# Substitutions in a nanobody modelled against Pseudomonas quinol monooxygenase

A helical methionine stood at the centre of the modelled binding site on quinol monooxygenase from Pseudomonas, where the CDR2 and CDR3 loops of a nanobody (VHH) converged. All structures and all effects on binding were assessed computationally, and none was measured. Residues were numbered sequentially along each chain, not by an antibody scheme.

Target sequence: MKPVNPRDTSVHLIATVQAKPGKETELLDALAALVDASIAEAGCLQYALHVEPERPGVFVFYEAWQNQAALDEHMASTHFQSFVAISGALIEGTTDIRKLTRIR

Starting nanobody sequence: EVQLVESGGGLVQPGRSLTLSCAASGFTFSKYAMGWYRQAPGKQRELVAAILLFFIEYADSVKGRFTISRDNAKNSIYLQMNSLRPEDTALYYCAKNKRPFSLDADPSEMDYWGQGTQVTVSS

Predicted complex (target, then binder):
Amino acid sequence: MKPVNPRDTSVHLIATVQAKPGKETELLDALAALVDASIAEAGCLQYALHVEPERPGVFVFYEAWQNQAALDEHMASTHFQSFVAISGALIEGTTDIRKLTRIR
Amino acid sequence: EVQLVESGGGLVQPGRSLTLSCAASGFTFSKYAMGWYRQAPGKQRELVAAILLFFIEYADSVKGRFTISRDNAKNSIYLQMNSLRPEDTALYYCAKNKRPFSLDADPSEMDYWGQGTQVTVSS
Repeated sequence: MKPVNPRDTSVHLIATVQAKPGKETELLDALAALVDASIAEAGCLQYALHVEPERPGVFVFYEAWQNQAALDEHMASTHFQSFVAISGALIEGTTDIRKLTRIR
Repeated sequence: EVQLVESGGGLVQPGRSLTLSCAASGFTFSKYAMGWYRQAPGKQRELVAAILLFFIEYADSVKGRFTISRDNAKNSIYLQMNSLRPEDTALYYCAKNKRPFSLDADPSEMDYWGQGTQVTVSS
């Protein structure tokens, strides 16, 4: 699959996060704070948080970053690492990621 | 010096299970993505599974059958391989991402590799 625009270095992904039973509201509050800090990053193109209507406590991110370096910086940021530090008490299991290639 | 040591490979019948282990040393383990990669004869090295923090990525061909896990206290990653198929026959490598906190699991982004452990699935 060839990129739509050869100069397009953007990185796109979907991440799904499931709350531990009873932690849904606390997780949502932490994720909302993470969103607010992440959209302020210069390399962030989109950082959108969704709920699955039929699955309470399951949250889905759509993320777009200028390039891989921007995503790496996000992962190393203070706000992301602060979330990581509390995530073990809030998240059930681990999060699958799906990398996407923009075709249009 | 960075060292990655795989173990747990072997010869098994189709449908059986194996667990691979990789012991790492020489770097701040928790900051780096780690992954399992495999190379079958005549093929390119390909991603099997990668893990960083609470994020996991699987190759489509192994999702639902293989499980990667990580133990930062033991500086180790593991690969539980269930429902093994002849197509899973390969040399399995443990690898370390060259950049801390990177989710890019492409083999070209790995700076250190183990020696590999052979997995053979055959009747």

The methionine, target M75, was covered by binder L52, F55, F101 and L103. Binder F54 lay against target F83, V84, S87, I91 and T95, and the CDR2 backbone hydrogen-bonded to a target strand at T95 and I97. Binder E57, D60 and R99 formed salt bridges with target K99, R98 and D72, respectively. Each mutant was built on and compared with the reference, the best design up to that point.

(1) F was changed to H at position 55, and E to W at position 57. F55 had touched target M75, F80, T95 and I97, while E57 had paired with target K99. The mutant ranked worse and could not be placed reliably on the target. A more polar ring in a hydrophobic patch, the loss of the acidic partner for the lysine, or both may have been responsible.

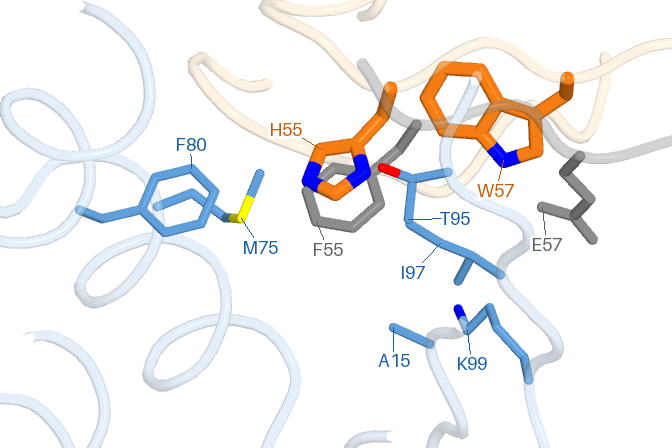
F to H at position 55 and E to W at position 57 are shown with target M75, F80, T95, I97 and K99 (old side chains gray, new ones orange, target residues blue). These views use one predicted model apiece and draw its polar contacts as dashes; the text counts only contacts that most of the models share.

(2) L was changed to M at position 52, where it had rested on target M75. The modelled interaction became weaker. No dependable pose emerged, but a longer, more flexible chain may have fitted less snugly than branched leucine.

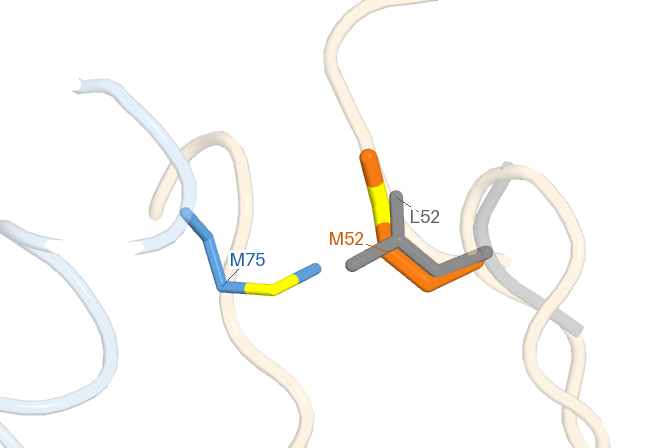
L to M at position 52 is shown with target M75.

(3) L to R at position 52 was combined with A to W at position 105. L52 had contacted target M75, and A105 had only grazed target K99. The pair was predicted to be severely damaging. The binding mode was uncertain, and either a charge beside the methionine or a bulky ring in CDR3 could have contributed.

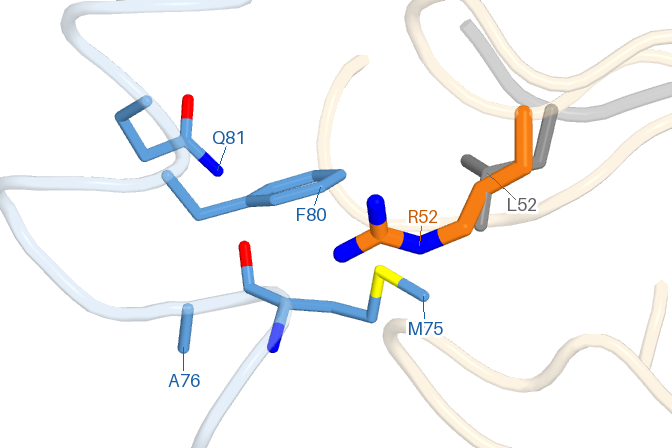
L to R at position 52 is shown with target M75, A76, F80 and Q81.

(4) I was changed to V at position 56. The isoleucine had touched target T94, with its backbone bonded to target T95 and I97. This mutant ranked better and became the reference. V56 kept those interactions and also met target D96. Both residues are β-branched and suit a strand, so the smaller one may simply have settled more comfortably.

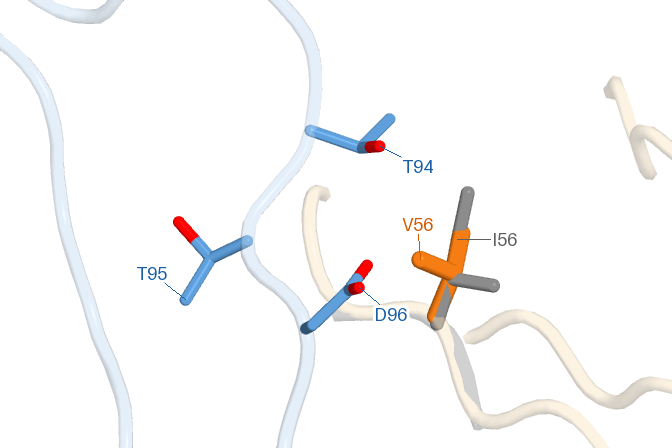
I to V at position 56 is shown with target T94, T95 and D96.

(5) S was changed to A at position 102, and A to E at position 105. S102 had made marginal contact with target Q68 and D72, as had A105 with target K99. The modelled interaction became much weaker, with no trustworthy pose. Losing the hydroxyl or adding an acid to an already acidic CDR3 might have disturbed the loop, but the effects could not be separated.

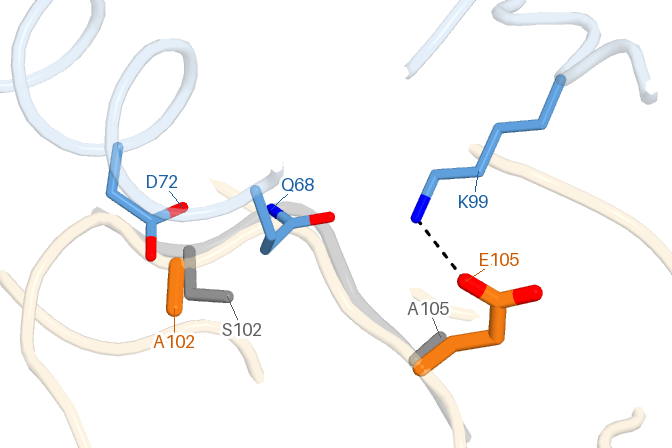
S to A at position 102 and A to E at position 105 are shown with target Q68, D72 and K99.

(6) S was changed to G at position 102, which had lain at the fringe of target Q68 and D72. The substitution was predicted to be strongly deleterious. Such light contacts did not explain the loss, and the new pose was unresolved. Serine may have steadied a loop shape that flexible glycine could not hold.

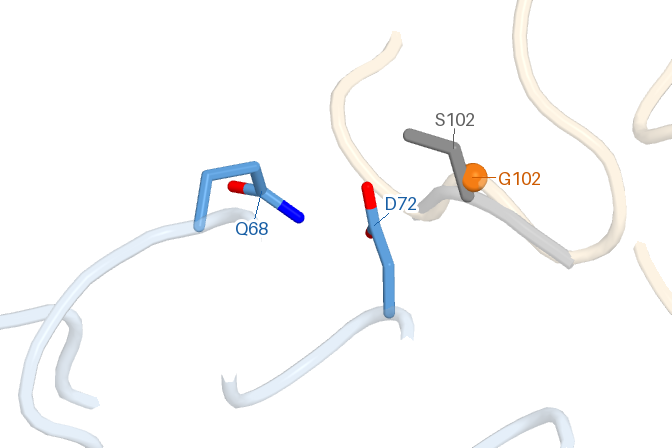
S to G at position 102 is shown with target Q68 and D72.

(7) L was changed to Y at position 52, next to target M75. The mutant ranked far worse and gave no reliable complex. The large, rigid ring was probably a poor fit for the space that leucine had filled.

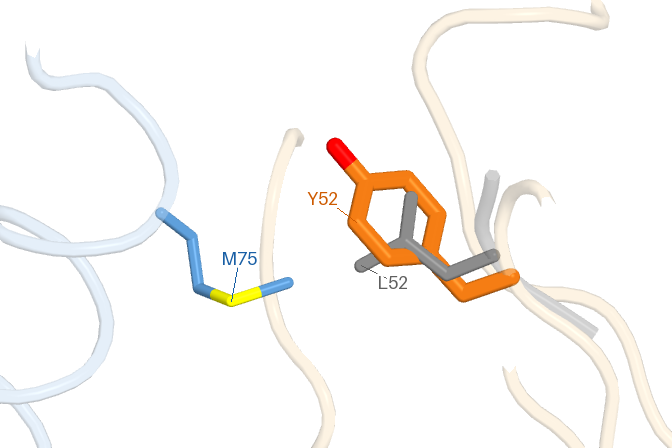
L to Y at position 52 is shown with target M75.

(8) L was changed to Y at position 53, which in the reference touched target V84. The effect was predicted to be neutral, and leucine was retained. Y53 lay against target M75, F80 and V84 and hydrogen-bonded to the M75 backbone. The cost of burying its hydroxyl may have offset the added contacts.

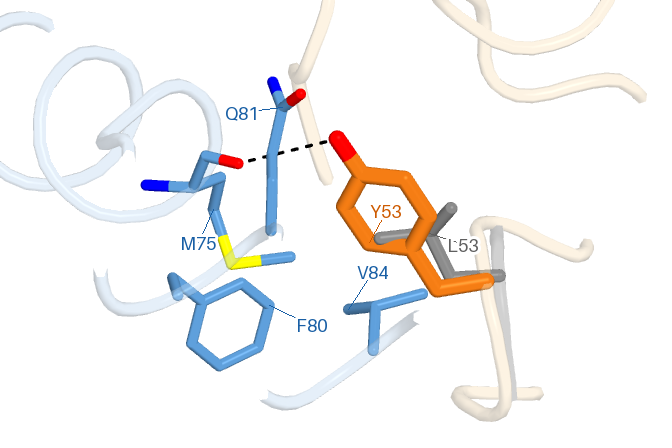
L to Y at position 53 is shown with target M75, F80, Q81 and V84.

(9) L was changed to M at position 53, again replacing the side chain on target V84. The substitution was predicted to be tolerated, with no gain, and was not carried forward. M53 made the same contact, suggesting that this position accepted hydrophobic groups of various shapes.

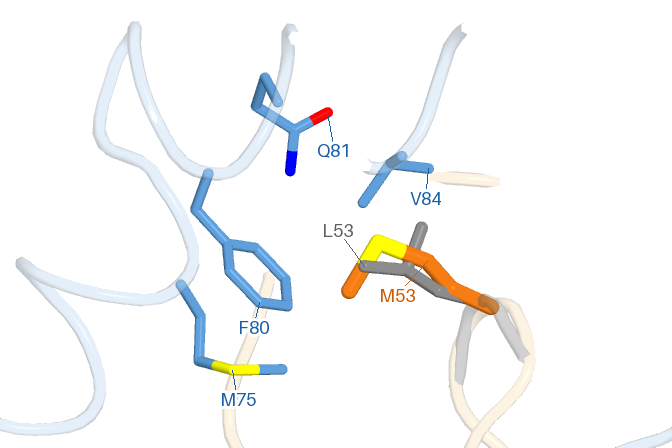
L to M at position 53 is shown with target M75, F80, Q81 and V84.

(10) Y was changed to F at position 58, where the tyrosine had just brushed target D96. The mutant ranked about the same, so the reference stood. F58 remained peripheral, while binder L103 gained contact with target L71. The hydroxyl apparently contributed little.

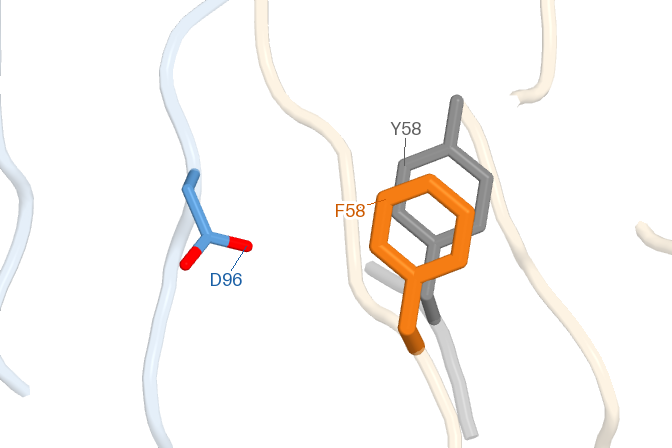
Y to F at position 58 is shown with target D96.

(11) F was changed to G at position 55, removing the ring that had spanned target M75, F80, T95 and I97. This was expected to hurt binding greatly. No firm pose was obtained, but glycine presumably left a cavity between the target's helices and strand, and may also have loosened CDR2.

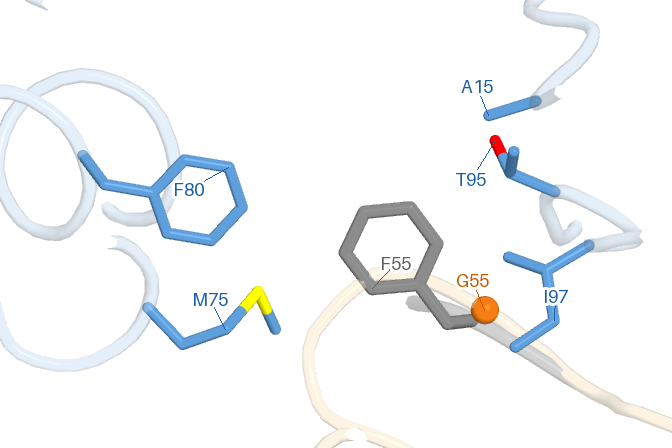
F to G at position 55 is shown laid onto the reference pose, with target M75, F80, T95 and I97.

(12) V to T at position 56 was combined with E to G at position 57. V56 had contacted target T94 and D96, while E57 had lain against target I97 and formed a salt bridge with K99. The modelled interaction weakened. T56 kept the backbone pairing and hydrogen-bonded to target T94 but no longer reached D96, and G57 made no lasting contact. Binder L103 also picked up target L71. The lost salt bridge was a plausible cause, although neither substitution was tested alone.

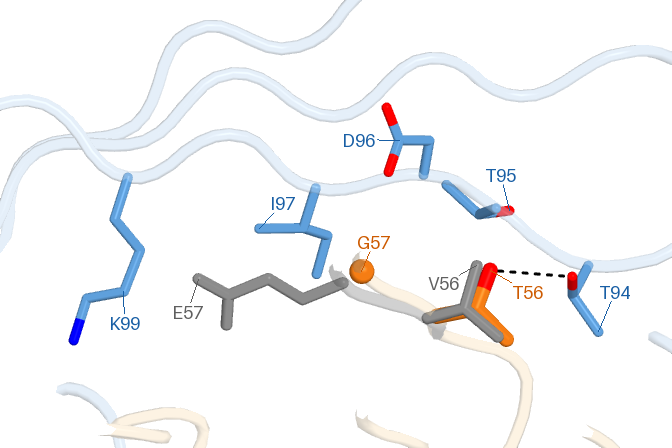
V to T at position 56 and E to G at position 57 are shown with target T94, T95, D96, I97 and K99.

(13) F was changed to H at position 101, where it had covered target M75, A76 and Q81. The substitution was predicted to be deleterious. H101 retained target M75 and A76 but lost Q81, so the smaller, more polar ring probably covered this helical surface less well.

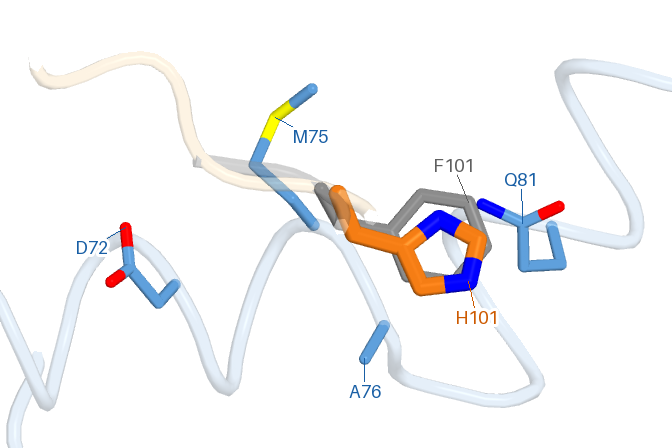
F to H at position 101 is shown with target D72, M75, A76 and Q81.

(14) L was changed to F at position 103. The leucine had touched target M75 and I97 and made a backbone hydrogen bond to target K99. The mutant ranked worse. F103 kept that bond and the I97 contact but lost M75, while binder S102 gained a hydrogen bond to target D72. The flat ring seemed less able than leucine to bridge helix and strand.

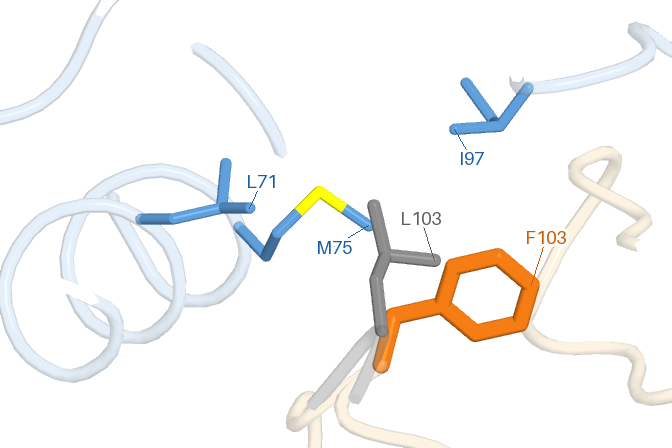
L to F at position 103 is shown with target L71, M75 and I97.

(15) F was changed to Y at position 55, amid target M75, F80, T95 and I97. The modelled interaction became stronger, and Y55 joined V56 in the reference. Tyrosine kept the same partners, and binder L103 additionally touched target L71. That extra contact had also appeared in mutants that did not improve, so the contacts left the gain unexplained.

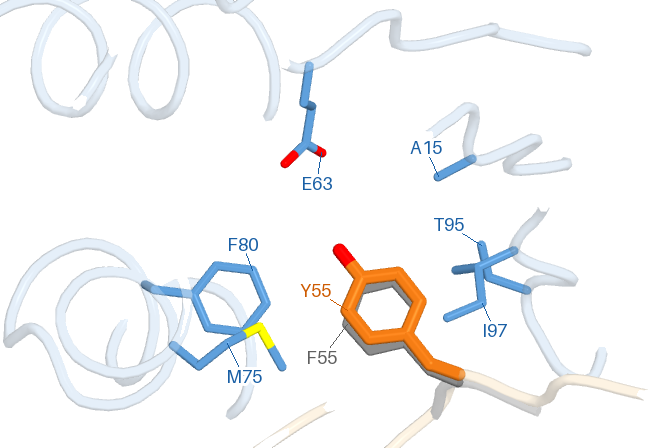
F to Y at position 55 is shown with target A15, E63, M75, F80, T95 and I97.

(16) L was changed to P at position 52, where it had leaned on target M75. The substitution was predicted to be highly damaging, and the complex was poorly defined. Proline restricts the backbone and lacks an amide hydrogen, so it may have distorted CDR2 as well as removing leucine's packing.

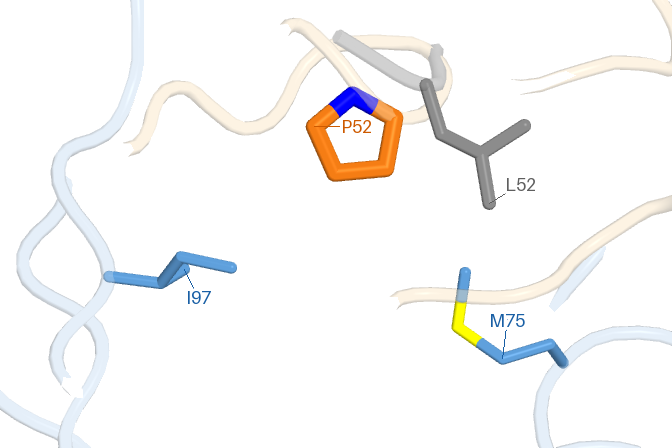
L to P at position 52 is shown with target M75 and I97.

(17) Y was changed to S at position 55, replacing the ring that had contacted target M75, F80, T95 and I97. The mutant ranked far worse and had no dependable pose. As with glycine, a lack of hydrophobic bulk was the likely reason, and a hydroxyl alone did not appear to compensate.

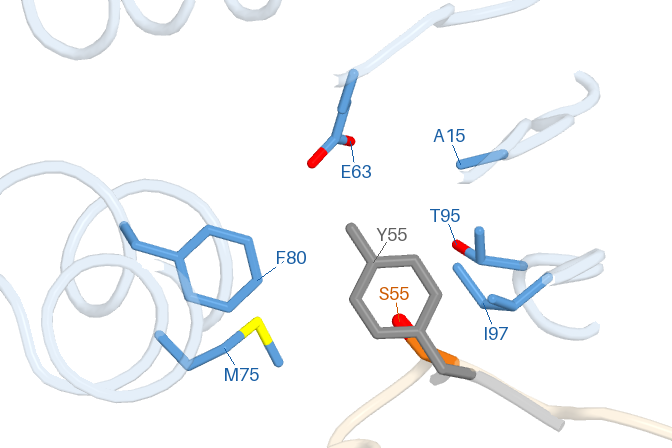
Y to S at position 55 is shown with target A15, E63, M75, F80, T95 and I97.

(18) V was changed to R at position 56, where it had sat against target T94 and D96. The modelled interaction weakened sharply. R56 kept target T94 and the backbone bonds to T95 and I97, but lost D96 and formed no salt bridge with it. Reduced strand preference, or added positive charge near target R98, might have accounted for a loss larger than the contacts suggested.

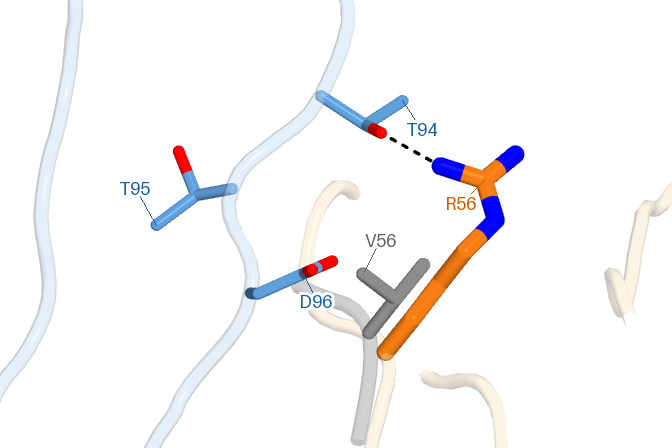
V to R at position 56 is shown with target T94, T95 and D96.

(19) Y was changed to L at position 55, and F to Y at position 101. Y55 had touched target M75, F80, T95 and I97, and F101 had covered target M75, A76 and Q81. The pair was predicted to be beneficial, and both were carried into the reference. L55 kept its predecessor's partners except target F80, and Y101 matched the contacts of phenylalanine. An aromatic ring thus seemed dispensable at position 55, but the contacts did not explain the gain, and neither substitution could be credited alone.

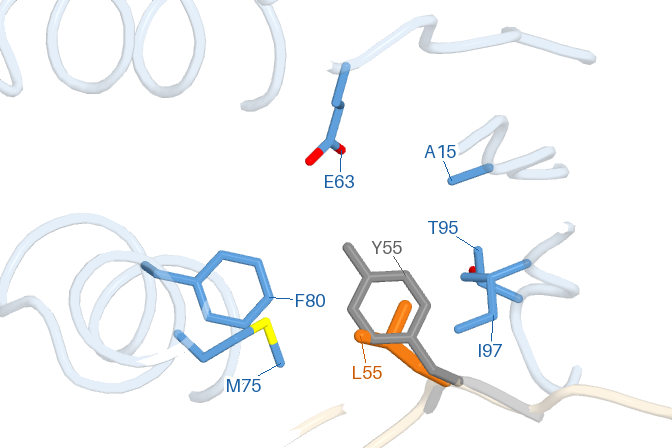
Y to L at position 55 is shown with target A15, E63, M75, F80, T95 and I97.

Mutant 19 was the best design overall and ranked far better than the start, with an interface predicted at moderate confidence. It carried F to L at position 55, I to V at position 56 and F to Y at position 101.

Final nanobody sequence: EVQLVESGGGLVQPGRSLTLSCAASGFTFSKYAMGWYRQAPGKQRELVAAILLFLVEYADSVKGRFTISRDNAKNSIYLQMNSLRPEDTALYYCAKNKRPYSLDADPSEMDYWGQGTQVTVSS

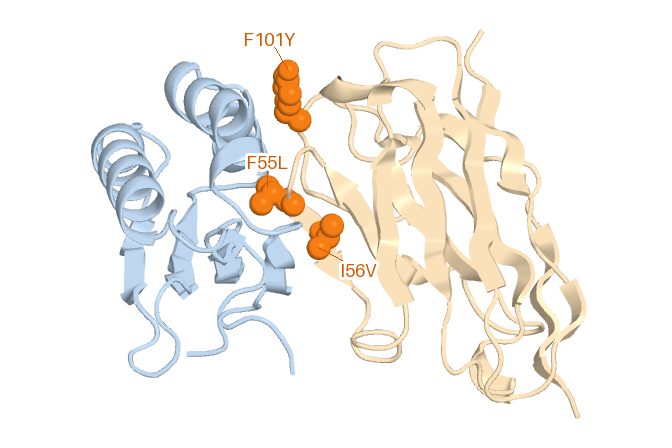
The whole final complex is shown with the target pale blue, the binder pale orange and the side chains that differ from the start as orange spheres.

Taken together, the predictions favored a binder that enclosed target M75 in hydrophobic side chains while pairing its CDR2 backbone with the target strand at T95 and I97. Among the residues tried in the binder, leucine was preferred at positions 52 and 103, valine at 56 and serine at 102. Position 55 called for a sizeable hydrophobic group, with tyrosine ahead of phenylalanine and leucine ranking best when accompanied by Y101. Position 101 suited phenylalanine or tyrosine. Binder F54 and the salt bridges from E57, D60 and R99 persisted in the final model, although none was tested alone, and positions 53 and 58 offered some latitude. The predictions argued against very small residues at 55, bulky or backbone-restricting ones at 52, arginine at 56, histidine at 101, glycine at 102 and phenylalanine at 103.